User: A phenylalanine in one of the target's loops meets side chains from two helices of my 82-residue minibinder. The target is a Kazal-like domain-containing protein from unclassified Myxococcales.

Target: MGMRKLIRMVALVAPMVVWGCGDSAPEETLLEPRPTCIAYCANVIGECDAFMDVPGFEDVDEASCQQTCERNLRVEQAISPACGDAVETVFTCASELDCEDVDAWIAQEPAESFPCRSSILAADTACGRN

Starting binder: DVTKKEIKEIVKEILKLAKKVQKSGDKDEIKEFIEVLKEIALNNGFFLMILPFLKKLAKGKVKEAFKKFIKKLERELKALEK

This is the structural model for those sequences.
């Protein structure tokens, strides 16, 4: 019951949800992805196809990855500039991982030593999430 | 562009729904929740908390996944209220 309400509420509150609306097209829905997002998506999607075992994300391509990455960084920036910068550092770190480390990074396993853990903890601190 | 107020409302609604689905444990509700999270991530970018949650669900660690995800959402909501 509440799930369909949430989908509709997200579409109304976040007018950038283009394909969830259906009745009208937003005038400008595509963002210019920053170099960090291009590099990140080239690694995790292009090189590693790392979302193929993530439910719901199996068909994410580099272009949609880049859009989502840019939107995420803008959301974190809206919390604070320090938060946005710290999260961007996480994506930079992920862009440099080999594919086995990308999988571990996505899973955040093992909990005490997963790849890019220090940058994720720094982002949690900068965003006020600790 | 997305505003901090809009982000806060999205996080509040995800948190409310996550708690409902956690309590029910119903597999069909979990599937619908995954579809909601996909929509939110693709359009609003909550990657860093959503991806680990989904990966844990795929591994069958449902209880742990919801516990950790709900804690992350509560921290996010706190950060947005500042």
């Amino acid at each position: 019951m509440g799930m369909r309400k949430l989908i509709r509420m997200v579409a109304l509150v976040a007018p950038m949800v283009v394909w969830g609306c259906g009745d009208s097209a937003p005038e400008e829905t595509l963002l210019e992805p920053r170099p960090t997002c291009i590099a990140y998506c080239a690694n995790v999607i292009g090189e590693c196809d790392a979302f193929m075992d993530v439910p719901g994300f199996e068909d994410v391509d580099e272009a949609s990855c880049q859009q989502t990455c840019e939107r995420n960084l803008r959301v974190e920036q809206a919390i604070s500039p320090a938060c946005g910068d710290a999260v961007e550092t996480v994506f930079t770190c992920a862009s440099e991982l080999d594919c086995e480390d990308v999988d571990a990074w996505i899973a955040q396993e093992p909990a005490e030593s997963f790849p890019c853990r220090s940058s994720i903890l720094a982002a949690d601190t900068a965003c006020g999430r600790n | 562009d997305v505003t901090k107020k809009e982000i806060k409302e999205i996080v509040k609604e995800i948190l409310k729904l996550a708690k409902k689905v956690q309590k029910s444990g119903d597999k069909d509700e979990i599937k619908e929740f995954i579809e909601v999270l996909k929509e939110i991530a693709l359009n609003n970018g909550f990657f860093l908390m959503i991806l680990p949650f989904l990966k844990k669900l795929a591994k069958g660690k449902v209880k742990e996944a919801f516990k950790k995800f709900i804690k992350k959402l509560e921290r996010e909501l706190k950060a947005l209220e500042k």

How do I judge edits around this site?

Expert: Compare each variant with the baseline, the best design so far. All structures, and all verdicts on binding, are computed rather than measured. Your phenylalanine is target F57, which lies against binder helices 2 and 3.

User: Binder K38, in helix 2, touches target F57, hydrogen-bonds to the G56 backbone and forms a salt bridge with D59. What does K38R do?

Expert: It gives a predicted gain and becomes the baseline. Arginine keeps the same partners, and binder A79 now meets target G128. The broader charged group may hold the loop better, though the contacts don't settle this.

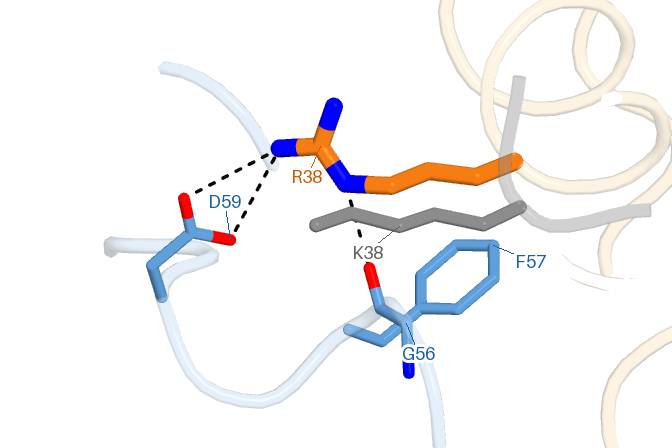
K38R beside target G56, F57 and D59, with the old side chain gray, the new one orange and target residues blue. Throughout, dashed lines are the polar contacts of just the one model drawn; the text follows the consensus of the predictions, so the two can differ.

User: In helix 3, P52 rests on target Q108, and L54 on target V54 and F57. What about P52T with L54M?

Expert: Predicted binding holds level, so the baseline stays. Threonine keeps Q108 and hydrogen-bonds to the target I106 backbone, while methionine keeps V54 but leaves F57. These changes may offset each other.

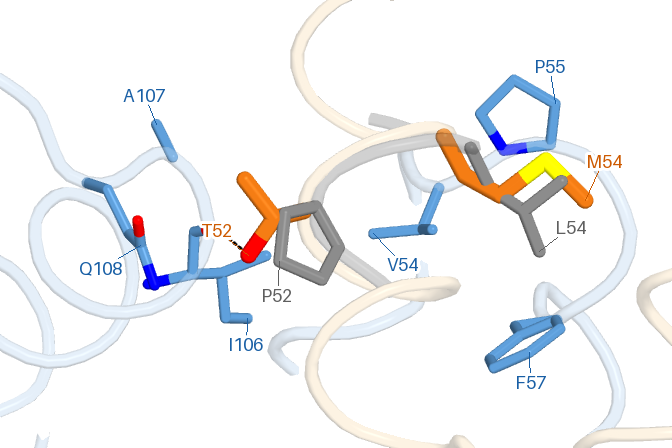
P52T and L54M with target V54, F57, I106 and Q108.

User: N43 in helix 2 only grazes target R71. How does N43Q fare?

Expert: There is no clear predicted change, and it isn't kept. Glutamine reaches target V10, A14 and M16, but a polar amide probably earns little against nonpolar side chains.

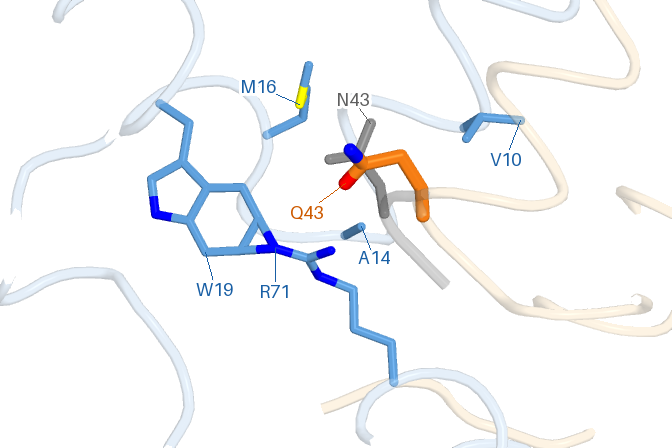
N43Q with target V10, A14, M16 and R71.

User: Loop residue G45 skims target T68, R71 and N72, while L48 in helix 3 sits against target V90, F91 and W105. What follows from G45L with L48A?

Expert: A large predicted loss rules the pair out. The binder shifts, with L45 against target V10 and A48 scarcely reaching target Q108. Alanine probably leaves a hydrophobic patch unfilled, and leucine may strain a turn suited to glycine, but their effects can't be separated.

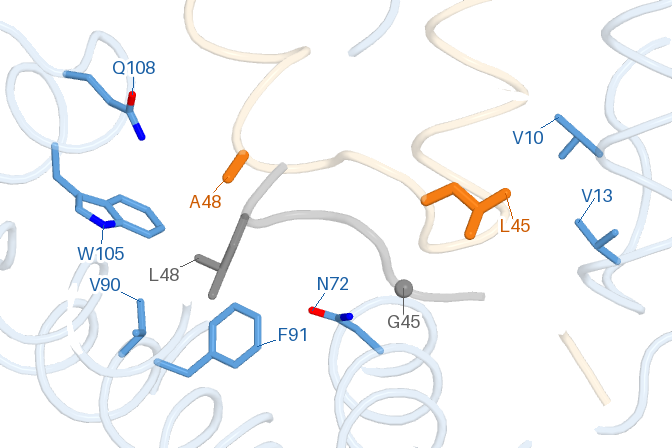
G45L and L48A with target V10, N72, V90, F91 and W105.

User: E32 in helix 2 touches target M3, and K56 in helix 3 hydrogen-bonds to the target A107 backbone. And E32L with K56R?

Expert: The prediction is about the same, so neither carries forward. Leucine still meets M3, while arginine only brushes target A107, Q108 and E109. That backbone bond appears dispensable here.

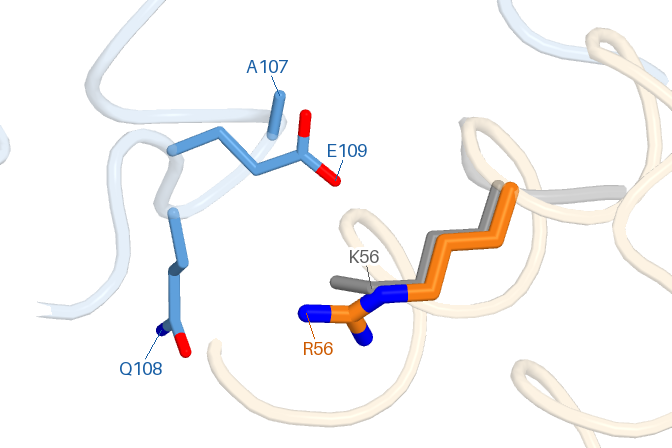
K56R near target A107, Q108 and E109.

User: K55 in helix 3 forms salt bridges with target D53 and D103 and lies along I106 and A107. What happens with K55L?

Expert: The result is a predicted loss, and lysine stays. Leucine contacts target V54, I106 and A107 but cannot pair with either aspartate. Lysine likely fits because its carbon chain supplies packing while its tip supplies charge.

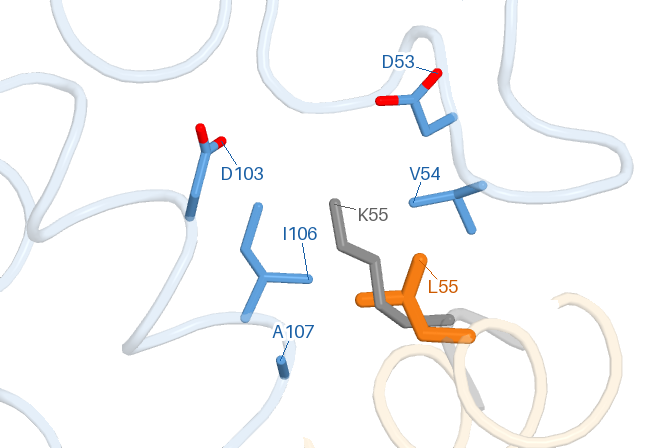
K55L among target D53, V54, D103, I106 and A107.

User: Loop residue N44 makes faint contact with target R71, N72 and V75. F47 in helix 3 touches target T68 and bonds through its backbone to N72. What of N44G with F47Y?

Expert: Together they bring a predicted gain, and both enter the baseline. The binder repositions, and the backbone of its G44 hydrogen-bonds to target N72. Binder Y47 hydrogen-bonds to target Y40 and nestles among Y40, T68, N72 and F91. Glycine plausibly lets the loop approach closely while tyrosine adds a polar anchor, though neither can take the credit alone.

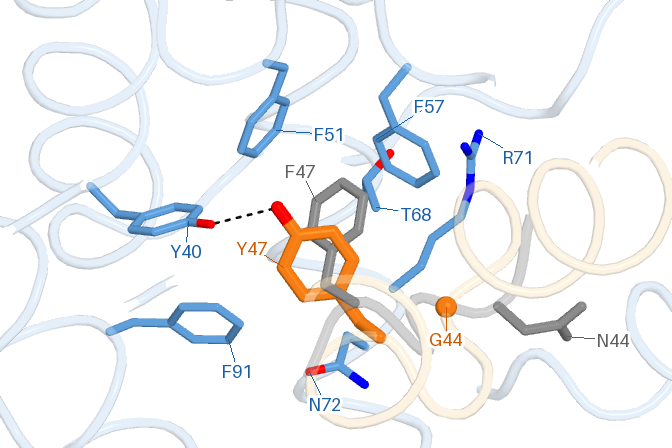
N44G and F47Y with target Y40, T68, R71, N72 and F91.

User: With Y47 seated there, and R75 in helix 4 touching target N130, how does Y47E with R75M compare?

Expert: It comes out as a predicted loss and is dropped. Glutamate keeps the bond to target Y40 but none of the ring's packing, while methionine meets target R129 and N130. Trading a ring for a charge in aromatic surroundings is the likelier cause, although R75M may contribute.

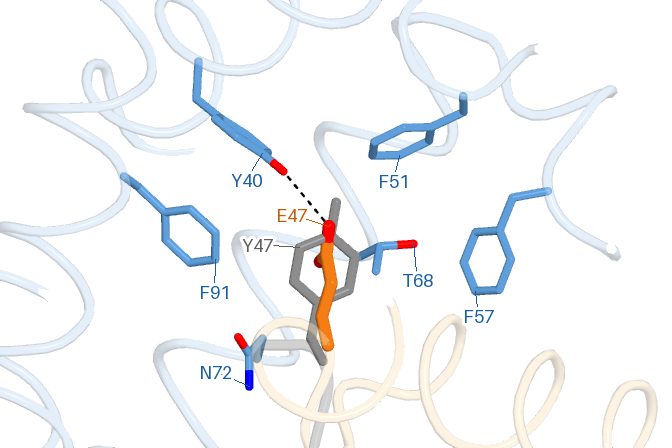
Y47E with target Y40, T68, N72 and F91.

User: I7 in helix 1 touches target I79. L42 in helix 2 contacts target F57 and T68, and its backbone bonds to R71. What about I7M with L42H?

Expert: Neither gain nor loss is predicted, and the baseline stands. Methionine just brushes target V13. Histidine keeps F57 and the R71 bond, although binder R38 loses target F57 and D59. Position 42 may be tolerant here partly because its hydrogen bond uses the backbone.

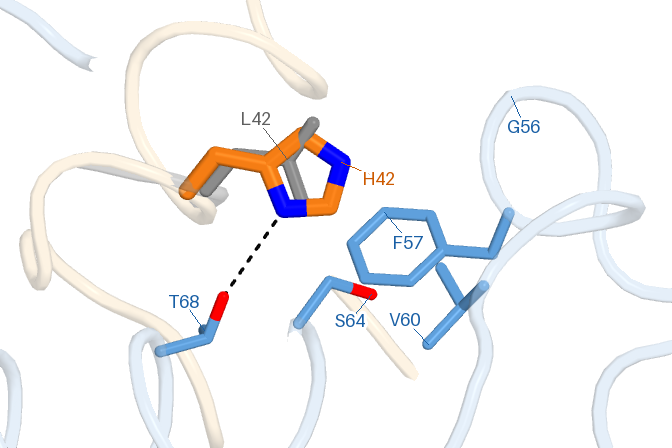
L42H near target F57, V60, S64 and T68.

User: E6 in helix 1 lies against target V13, and binder Y47 still holds target Y40 and its neighbours. What does E6D with Y47W give?

Expert: The predicted loss is large, so both are discarded. Aspartate still touches V13. Tryptophan hydrogen-bonds to Y40 and contacts target F51, F57, T68, N72 and F91, but no longer packs against Y40. Binder L48 also loses target F91, and binder K55 its packing against target D53. The bigger ring may displace its neighbours, though E6D cannot be cleared.

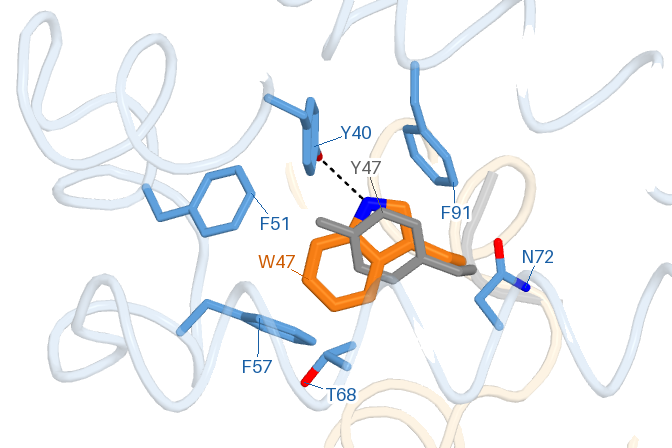
Y47W among target Y40, F51, F57, T68, N72 and F91.

User: Binder G44 bonds through its backbone to target N72, and binder L54 covers target V54 and F57. How about G44Q with L54M?

Expert: This variant suffers a large predicted loss and is set aside. Glutamine meets target V10 and the N72 bond disappears, while methionine keeps both partners. Since L54M is tolerated alongside P52T, suspicion falls on G44Q: a side chain may keep the loop from settling against N72.

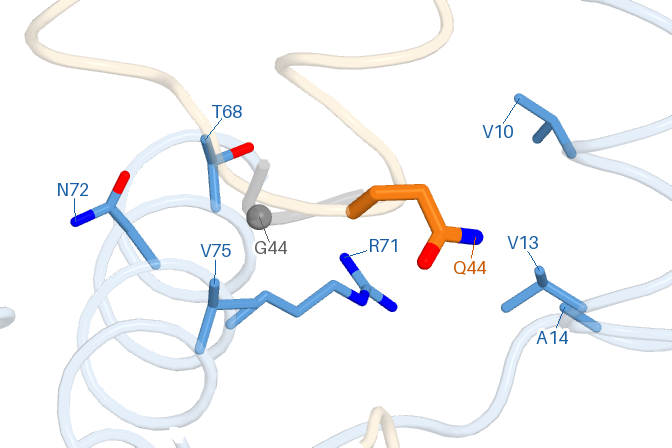
G44Q with target V10, R71, N72 and V75.

User: Binder L42 has target F57, T68 and R71 as partners, while M49 in helix 3 hardly reaches target R129. What comes of L42E with M49P?

Expert: Predicted binding is essentially unchanged, as is the baseline. Glutamate retains only the backbone bond to R71, and proline has no lasting target contact. In this setting, leucine's packing seems expendable.

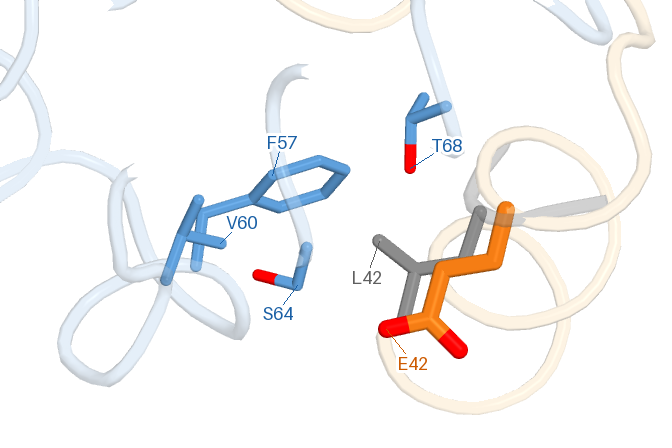
L42E near target F57, V60, S64 and T68.

User: From those same L42 contacts, and with binder R75 against target N130, what about L42F with R75K?

Expert: The variant ties with the baseline in the predictions and isn't adopted. Phenylalanine touches target F57 and V60 and keeps the R71 bond, while lysine stays on N130. A larger hydrophobic group at 42 apparently adds little.

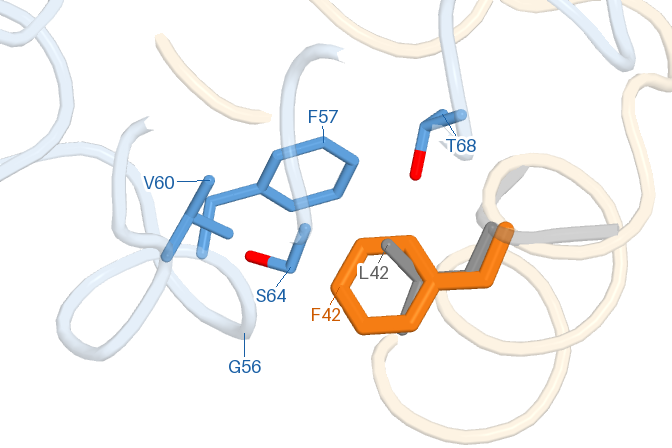
L42F beside target F57, V60, S64 and T68.

User: E9 in helix 1 grazes target M9, and I40 in helix 2 rests on target L6 and V10. What does E9D with I40M change?

Expert: It changes little in predicted binding, and the baseline remains. Neither new side chain holds a steady contact, suggesting that these contacts near the target's N-terminus contribute little.

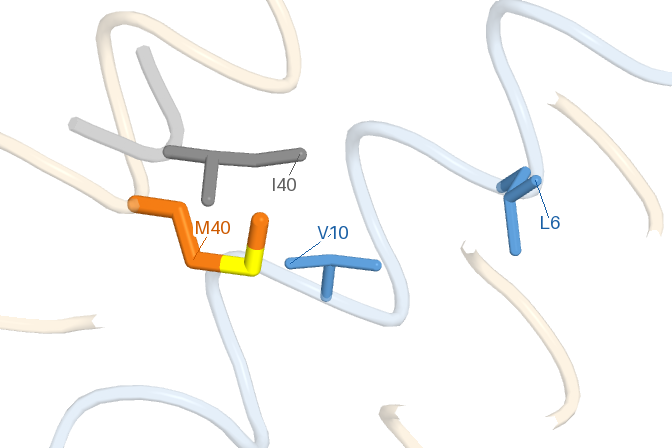
I40M with target L6 and V10.

User: In helix 3, M49 is at the fringe of target R129 and P52 touches target Q108. How does M49Q with P52K do?

Expert: A gain is predicted, and the baseline takes both edits. Glutamine settles against R129, and lysine adds a hydrogen bond to Q108 while still lying against it. Binder K72 also reaches R129. Long polar side chains probably suit this polar edge. Removing proline might help the helix too, but the P52T variant shows no gain, and neither edit is isolated here.

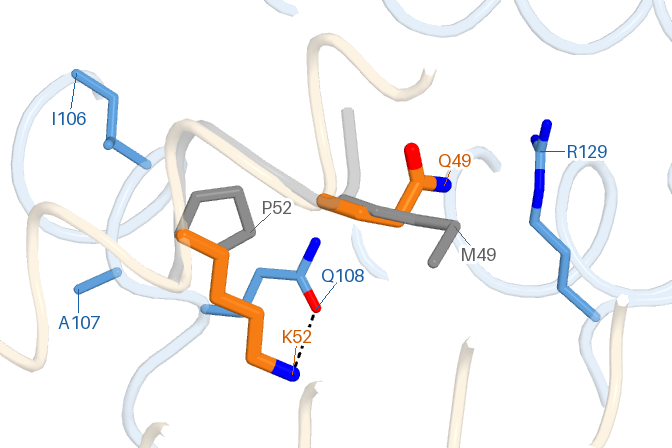
M49Q and P52K with target I106, A107, Q108 and R129.

User: L17 in helix 1 skims target L6. Binder L42 now touches target F57, with its backbone still bonded to R71. What about L17M with L42E?

Expert: That pair produces a large predicted loss and is rejected. Methionine meets target M3, while glutamate only brushes target T68 and R71. The R71 bond goes, as do the links from binder G44, L48 and Q49 to target N72, F91 and R129, respectively. Glutamate may unsettle the adjoining loop, but it is tolerated with M49P on the earlier baseline, so any harm seems to depend on context.

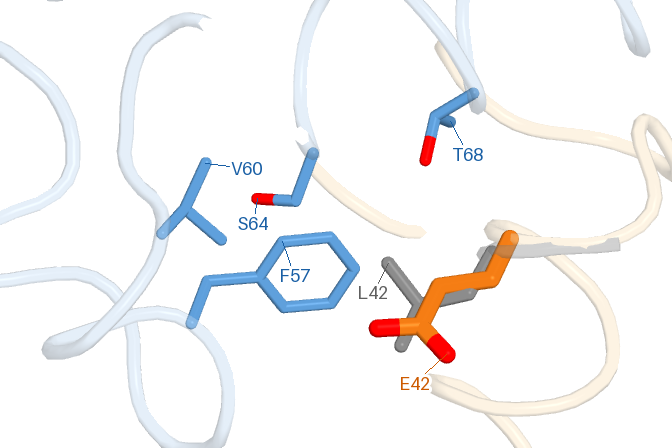
L42E with target F57, V60, S64 and T68.

User: Binder L17 again starts close to target L6, and binder L54 lies across target V54, P55 and F57. What happens with L17M and L54N?

Expert: The predicted outcome is neutral, and neither is retained. Methionine has no steady partner. Asparagine hydrogen-bonds to the P55 backbone, and binder I50 picks up F57, perhaps compensating for the lost leucine. L17M is thus not always harmful either, leaving the previous loss only partly explained.

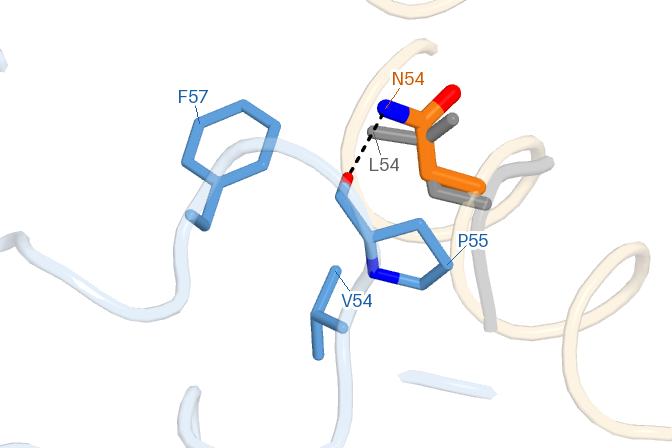
L54N beside target V54, P55 and F57.

User: I14 in helix 1 has no consistent contact with the target. What does I14V do?

Expert: Predicted binding stays about where it is, and isoleucine remains. Valine barely reaches target L6, so this position probably matters little to the interface.

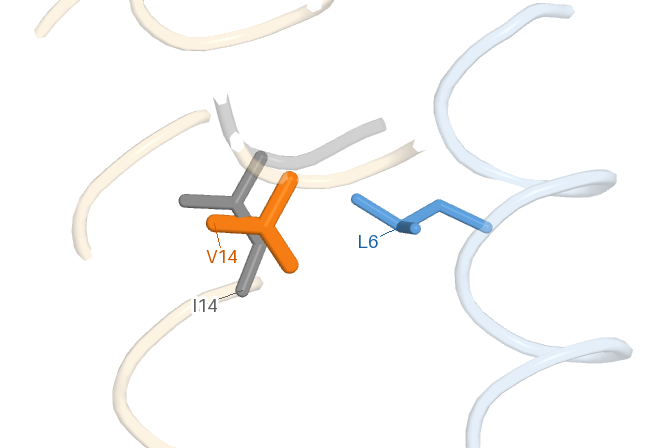
I14V near target L6.

User: Which design is best overall?

Expert: It is the baseline carrying K38R, N44G, F47Y, M49Q and P52K, a large predicted gain over the start, with a confidently modelled interface.

Final binder: DVTKKEIKEIVKEILKLAKKVQKSGDKDEIKEFIEVLREIALNGGFYLQILKFLKKLAKGKVKEAFKKFIKKLERELKALEK

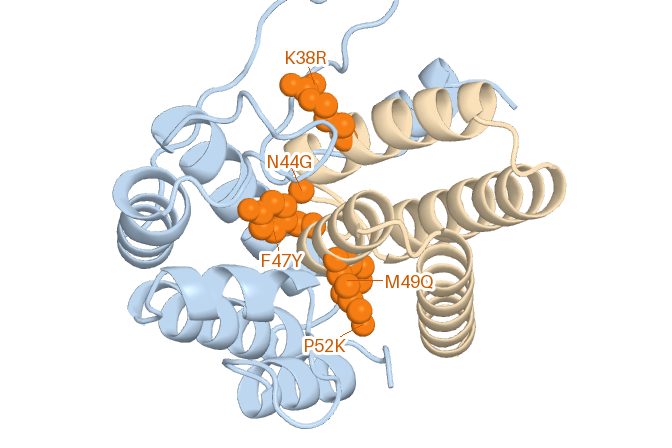
The final complex, with the target pale blue, the binder pale orange and side chains that differ from the start as orange spheres.

User: What does this target want from a binder?

Expert: The predictions favor a closely fitted hydrophobic centre. Binder Y47 offers a ring and a hydroxyl to target Y40, binder L48 covers target V90, F91 and W105, and binder L51, never edited, meets target F51 and F57. Beside these, they favor a compact loop with glycine at 44 and perhaps 45, and backbone bonds from binder 42 and 44 to target R71 and N72.

Around that centre, they favor long polar or positive side chains: arginine at 38 for target G56 and D59, glutamine at 49 for target R129, lysine at 52 for target Q108, and lysine at 55 for target D53 and D103.

They argue most directly against replacing the charge at binder 55 with leucine. Paired edits also warn against glutamate or tryptophan at 47, bulk at 44 or 45, and a small residue at 48, while glutamate at 42 is risky. Extra contact with the target's N-terminal stretch brings no evident predicted gain.